# Nanobody design against a copper-exporting ATPase

The target is the putative copper-exporting P-type ATPase A from Methanosarcinaceae, or possibly one domain of it.

Target sequence: MTQEIININGMMCGHCQATVEKAIKAVKGVKNVKVDLEKKQAAVEYDDAATDMSKIKKAVTDAGYEVVV

Starting nanobody, numbered sequentially along its chain: QVQLVESGGGLVQAGGSLTLSCVASGRTDSLENMGWFRQAPGKEREFVAAIILVFGRTNYADSVKGRFTISRDDAKNTVYLQMNSLKPEETAVYYCAASLHINYRRLREEPDYWGQGTQVTVSS

In silico complex, binder last:
């Protein structure tokens, strides 16, 4: 089980938070996600045998939000 | 800057229970991980337990698994260590530790902050 922080631009309200959380949670292998609007971050817990950060970051960008490197 | 203050240490008979508390103050919103270490006389400091604050995910040293429980308060600035079935060899100074990184290995290997410690003495 691996934990990582993703920095995300463009989240402005609770609707954005819910959208990003849903998009990340839908990735196979993601166990937990928590978005913090004030920090502009998503904390993600995932099974690194099933997925990786590249797939999770793609889910964020596909949902219409910018991932900050 | 973060300050960690432990409390709840003391003398307990073997087989007994004790709960330790650690309160974080200062810029606690940056903390991602908190946990406990211990150092017995003449020994190196060793990892006991950790919790990833945002997820409540816990990790334990094998020697305490099933007997010790780490938990956190709703504000995520206080962590507790419930110690059951205590053994005399668990006599040590117990230290709270915290990390700015969410990965639990960073807490285990290189915590960013340390408390001053609280003495636990387990009598036979």
């Amino acid at each position: 089980m691996t934990q990582e922080i993703i920095n995300i631009n463009g989240m402005m309200c609770g609707h954005c938070q819910a959208t990003v959380e849903k998009a990340i949670k839908a990735v196979k292998g993601v166990k937990n996600v928590k978005v913090d609007l004030e920090k502009k971050q998503a904390a993600v817990e995932y099974d690194d045998a099933a997925t990786d950060m590249s797939k999770i970051k793609k889910a964020v960008t596909d949902a219409g939000y910018e991932v900050v490197v | 800057q973060v300050q960690l203050v432990e409390s709840g240490g003391g003398l307990v008979q073997a087989g007994g229970s004790l709960t330790l508390s650690c309160v974080a103050s200062g810029r606690t919103d940056s903390l991602e991980n908190m946990g406990w270490f211990r150092q017995a006389p003449g020994k190196e400091r060793e990892f006991v337990a950790a919790i990833i604050l945002v997820f409540g995910r816990t990790n334990y040293a094998d020697s305490v698994k099933g007997r010790f429980t780490i938990s956190r308060d709703d504000a995520k600035n206080t962590v507790y260590l419930q110690m059951n079935s205590l053994k005399p060899e668990e006599t040590a100074v117990y230290y709270c530790a915290a990390s700015l990184h969410i990965n639990y290995r960073r807490l285990r290997e290189e915590p960013d902050y340390w408390g001053q410690g609280t003495q636990v003495t387990v009598s036979s």

All structures here are computed, as is every verdict on whether a change helps, harms or maintains binding; nothing is measured.

## CDR2 and the neighboring loops

What does E32A/F55L do to the starting design, our first template? The binder's Glu32 only grazes target Ile5, while its Phe55 lies against target Gln3, Asn32, Val33, Ala43, Val44 and Glu45. The variant is expected to be a weaker binder and cannot be placed reliably on the target. Leucine may cover this stretch of strands less well than a flat ring, although either change could be responsible.

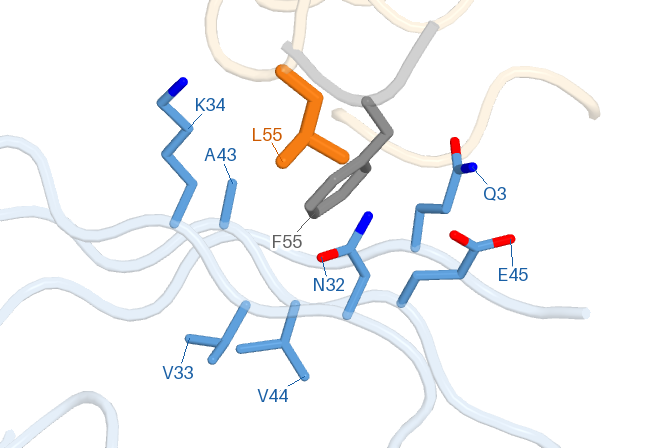
F55L near target Asn32, Val33, Ala43 and Glu45, with the old side chain gray, the new one orange and target residues blue. Throughout, dashed lines are the polar contacts of just the one model drawn; the text goes by what most predictions agree on, which may be fewer bonds.

How does E32Q/R57L fare, altering Glu32 along with the binder's Arg57, which rests against target Glu45 and forms a salt bridge with it? The pair is computed to be unfavorable, and no dependable binding mode emerges. Leucine cannot pair with a carboxylate, a plausible cost that is not separated here from the effect of Gln32.

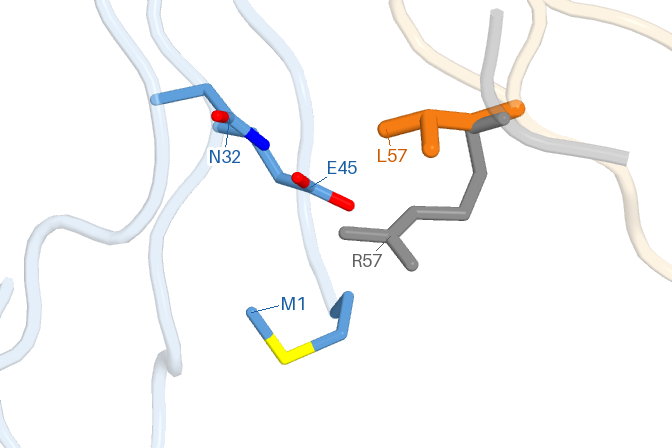
R57L with target Met1, Asn32 and Glu45.

What about D29N/S30G/F55K/Y104F? Besides Phe55, this alters the binder's Asp29, which has a backbone hydrogen bond with target Lys39; Ser30, which has no lasting contact; and Tyr104, which brushes target Gln3. The combination is predicted to be damaging, and its position on the target is uncertain. Putting a charged lysine in place of the aromatic ring is one suspect among the four changes.

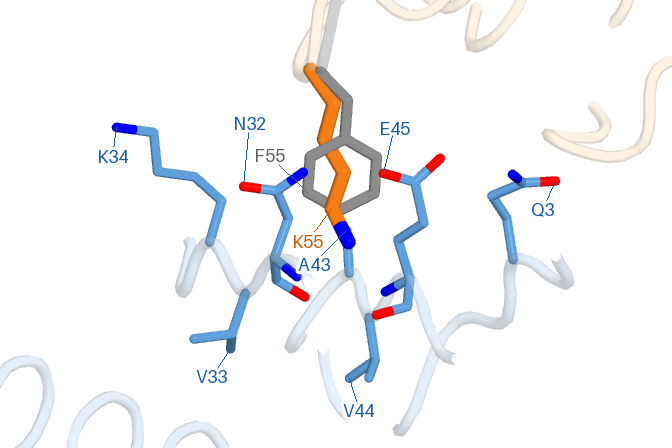
F55K laid onto the template's pose, near target Asn32, Val33, Ala43 and Glu45.

## CDR3 and the target's first strand

What happens with Y104E alone, replacing the tyrosine that skims target Gln3? This variant is expected to be a stronger binder and becomes the template. Glu104 settles against Gln3 and makes a backbone hydrogen bond with it, while the binder's Ile102 now also reaches target Ala43. A slimmer, polar side chain may let CDR3 sit closer to the strand.

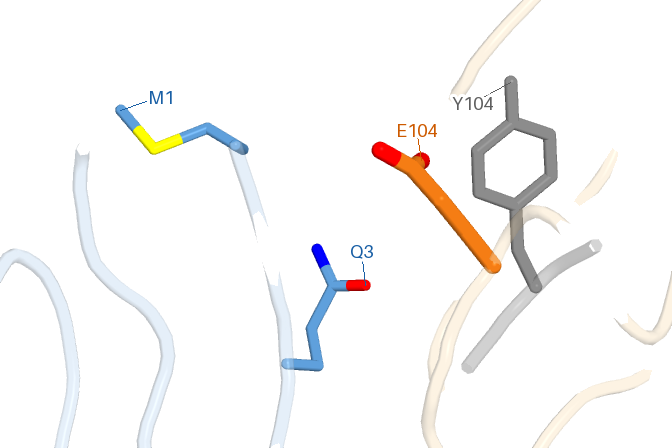
Y104E with target Met1 and Gln3.

Where does E32N/I102M lead? The binder's Glu32 now has no consistent partner, whereas Ile102 nestles against target Gln3, Glu4, Ile5 and Ala43. The pair is computed to be highly unfavorable, with no trustworthy placement. Methionine is hydrophobic too, but longer and more flexible, so it may fit poorly where branched isoleucine sits. Asn32 could also contribute.

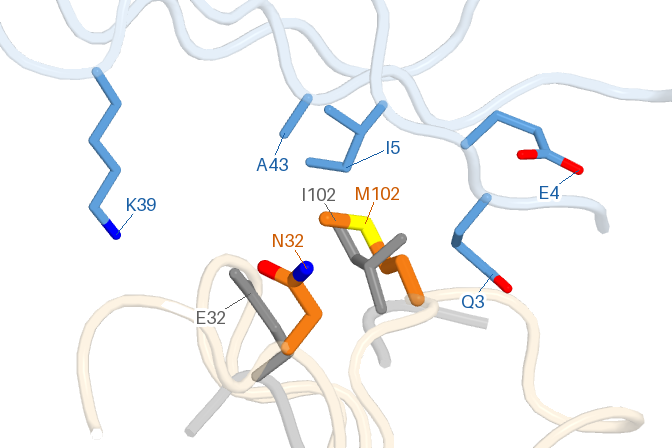
I102M and E32N with target Gln3, Glu4, Ile5, Lys39 and Ala43.

What follows from V54P/R57Y, given that the binder's Val54 touches target Lys34 and Ala43, and Arg57 pairs with target Glu45? A much weaker binder is expected, and its docking is unresolved. Proline constrains the backbone and tyrosine lacks the charge for a salt bridge, so either could upset CDR2.

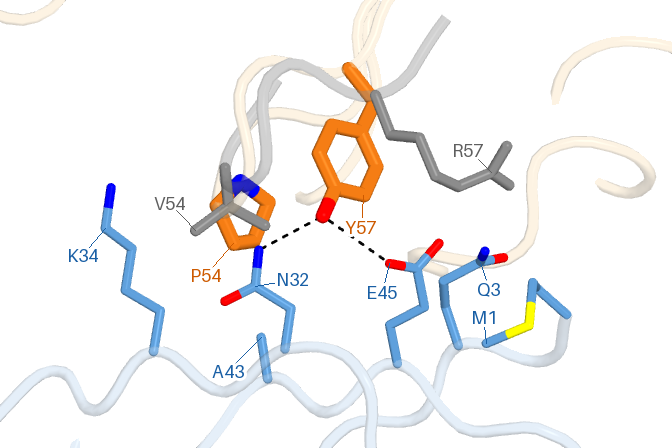
R57Y and V54P with target Asn32, Lys34, Ala43 and Glu45.

How does I102H by itself affect the spot where isoleucine meets target Gln3, Glu4, Ile5 and Ala43? It is predicted to be severely damaging, leaving no credible arrangement of the complex. Here the loss belongs to a single change. A flat, polar ring is probably a poor substitute for a compact, branched hydrocarbon in this spot.

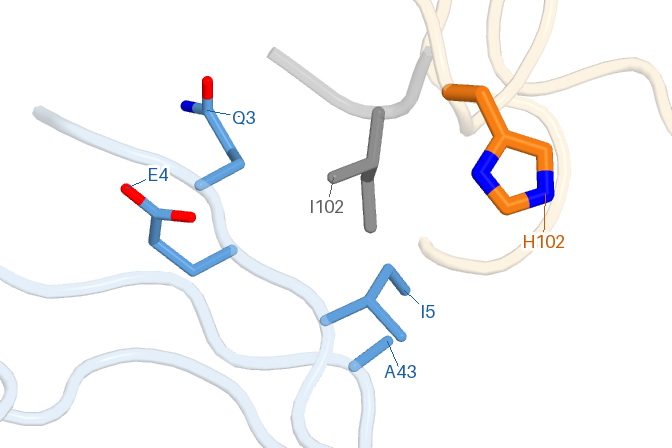
I102H laid onto the template's pose, with target Gln3, Glu4, Ile5 and Ala43.

And V54I/N103Y? The binder's Val54 lies against target Lys34 and Ala43, and its Asn103 makes only glancing contact with target Thr2 and Gln3. Together the changes are computed to be strongly unfavorable, and the nanobody finds no convincing position. Both add bulk, so crowding is a possible cause, at either site or both.

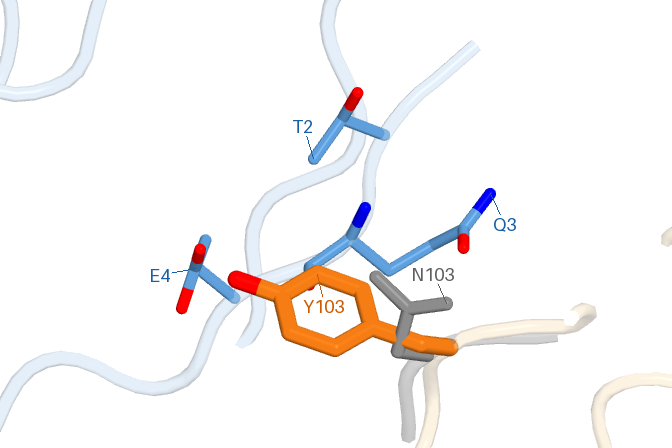
N103Y laid onto the template's pose, with target Thr2, Gln3 and Glu4.

## CDR1 and target Lys39

What comes of D29N/E32Y, when the binder's Asp29 has its backbone hydrogen bond with target Lys39 and Glu32 has no regular contact? The pair is predicted to be advantageous, and both changes enter the template. Asn29 keeps the backbone bond, while Tyr32 leans on target Ile5 and hydrogen-bonds to target Gln41. Tyrosine's ring and hydroxyl suit such neighboring nonpolar and polar partners, which may explain the gain, though neither change is tested alone.

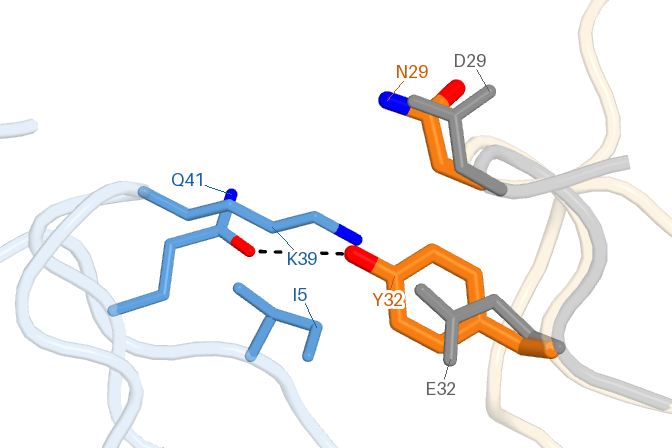
E32Y and D29N with target Ile5, Lys39 and Gln41.

What does S30W make of a binder serine that has no steady hold on the target? The result is expected to be a weaker binder, even though Trp30 comes to rest against target Lys39. That new contact does not explain the loss; perhaps the large ring disturbs the shape of CDR1.

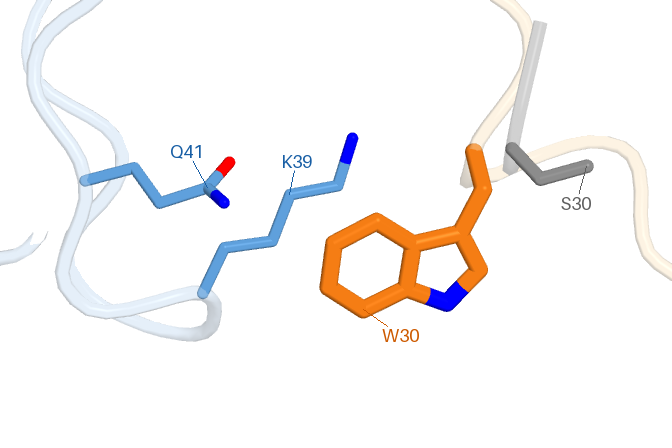
S30W with target Lys39 and Gln41.

## CDR3 and CDR2 around target Gln3

Does R105K matter, at a binder arginine with no persistent target contact? It is predicted to be tolerated, with essentially no difference, and the template keeps Arg105. Lysine also stays clear of the target and preserves the positive charge, which probably accounts for the tie.

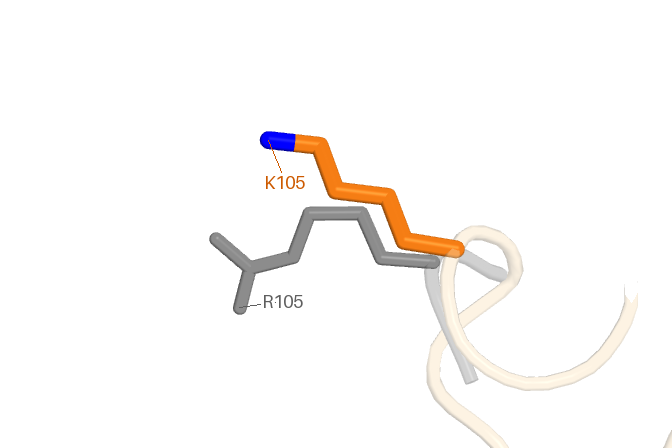
R105K, with no target residue close enough to be drawn.

What is the effect of E104L? In the current template, the binder's Glu104 lies against target Gln3 and hydrogen-bonds to it through both backbone and side chain, but also sits near the like charge of target Glu45. The change is computed to be unfavorable. Leu104 holds no stable contact and the binder's Ile102 loses target Ala43, although Phe55 regains a contact with Gln3 that the template lacks. Polar bonding to Gln3 seems worth more than relief from the nearby charge.

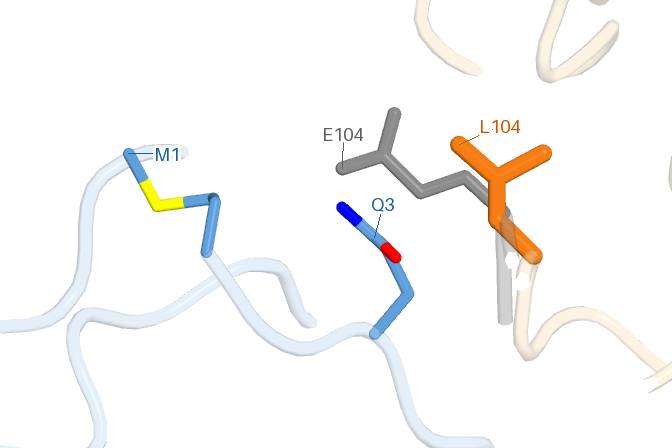
E104L with target Met1 and Gln3.

How does the design respond to I52L/F55N/I102S/E104I? The binder's Ile52, Ile102 and Glu104 all touch target Gln3, and Phe55 spans target Asn32, Val33 and Ala43 through Glu45. A far weaker binder is expected, with no reliable docked structure. Two large hydrophobic side chains turn small and polar while Glu104's carboxylate disappears, so the blame cannot be assigned to one site.

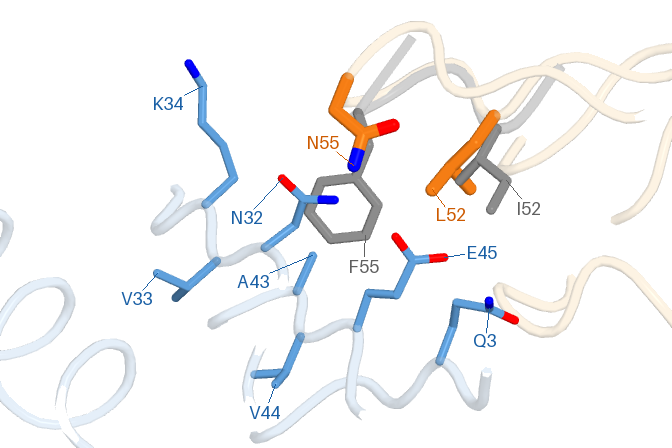
F55N and I52L laid onto the template's pose, near target Gln3, Val33, Ala43 and Glu45.

What about I52V/E104Y, which shortens the binder isoleucine touching target Gln3 and restores tyrosine in place of the glutamate bonded to it? The pair is predicted to be damaging. Val52 still meets Gln3 and the binder's Phe55 picks it up again, but Tyr104 merely brushes it. The lost hydrogen bonds are the likelier cause, in line with the earlier Y104E round, though Val52 may play a part.

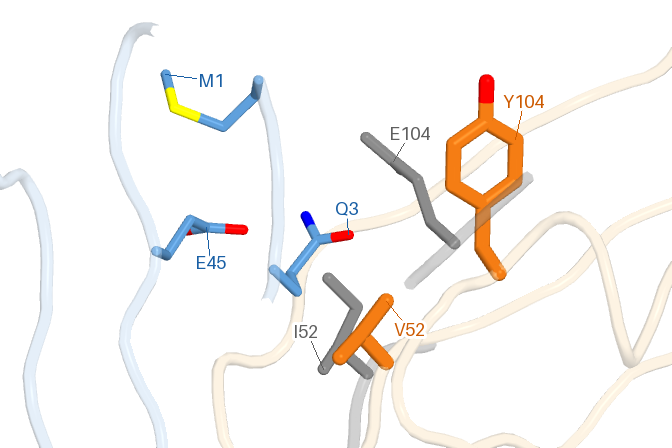
E104Y and I52V with target Met1, Gln3 and Glu45.

## Within and around the contact loops

What can G56D/T58P/H101D/L107F do, when none of these CDR2 and CDR3 residues keeps in touch with the target? The set is computed to be favorable, and all four changes pass into the template. The new side chains make no sustained target contact either, but the binder's Asn103 gains a hydrogen bond to target Thr2. An indirect effect on loop shape is plausible, though the contacts do not reveal which change matters.

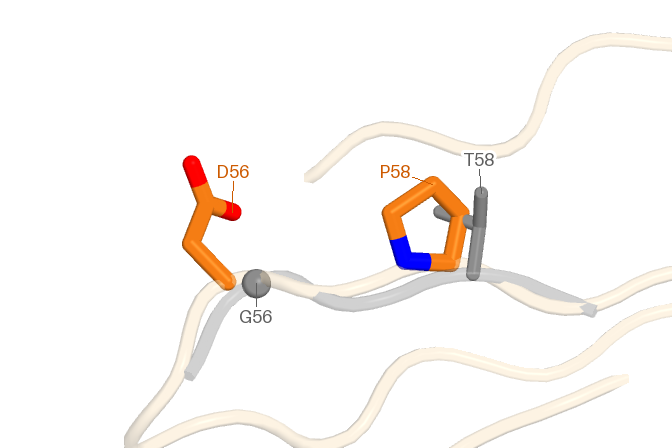
G56D and T58P, with no target residue close enough to be drawn.

How does N29D/N103D turn out, exchanging amide for acid at the binder's Asn29, backbone-bonded to target Lys39, and Asn103, bonded to target Thr2? It is predicted to be very damaging. Asp29 retains the backbone bond, but Asp103 loses Thr2 and only skims target Gln3, and the binder's Ile102 slips off target Ala43. The lost contacts point toward position 103, where another negative charge between the binder's Asp101 and Glu104 may distort the loop. A contribution from Asp29 remains possible.

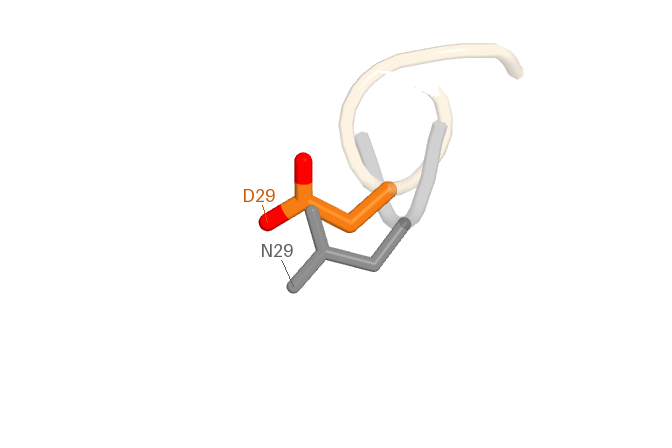
N29D, with no target residue close enough to be drawn.

What does R57N/I102Q do to the binder's salt bridge with target Glu45 and its packing against target Gln3, Glu4, Ile5 and Ala43? This variant is expected to be a much weaker binder, and its placement is unclear. Neutral amides supply neither arginine's charge nor isoleucine's hydrophobic shape, and either loss could account for the result.

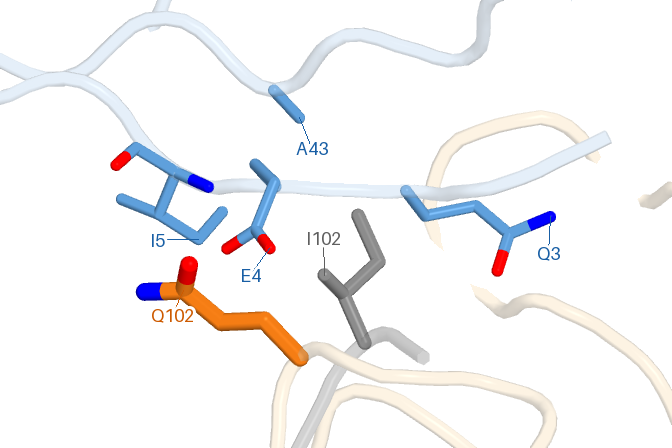
I102Q laid onto the template's pose, with target Gln3, Glu4, Ile5 and Ala43.

## The interface as a whole

The best design carries D29N/E32Y/G56D/T58P/H101D/Y104E/L107F. It is expected to be a much stronger binder than the starting nanobody, though its modelled interface is only moderately certain.

Final nanobody: QVQLVESGGGLVQAGGSLTLSCVASGRTNSLYNMGWFRQAPGKEREFVAAIILVFDRPNYADSVKGRFTISRDDAKNTVYLQMNSLKPEETAVYYCAASLDINERRFREEPDYWGQGTQVTVSS

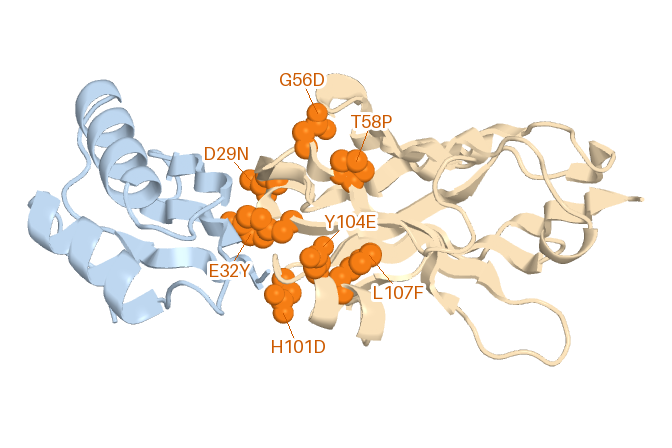
The final complex, with the target pale blue, the binder pale orange and the side chains that differ from the start as orange spheres.

The predictions favor a binder that covers the target's strands with well-fitted hydrophobic side chains. These are branched Ile102 against target Gln3 through Ile5 and Ala43, aromatic Phe55 across target Asn32, Val33 and Ala43 through Glu45, Val54 at target Lys34 and Ala43, and Ile52 at target Gln3. Of these, only position 102 is probed by a single change, so the case for the others is less direct.

Around that core, the predictions favor matched polar partners. Support is clearest for the binder's Glu104 bonding to target Gln3, where leucine and tyrosine do less well. Combined changes also point to positively charged Arg57 at target Glu45, neutral Asn103 at target Thr2, and Tyr32 reaching both target Ile5 and Gln41. Binder position 29 keeps its backbone bond to target Lys39 as either asparagine or aspartate, and the noncontacting set of Asp56, Pro58, Asp101 and Phe107 is best kept together.

The computed results argue against histidine at binder position 102 and tryptophan at 30. More tentatively, they discourage any other replacement of Ile102, losing the ring at 55 or the charge at 57, proline or extra bulk at 54, and a bulky or acidic side chain at 103.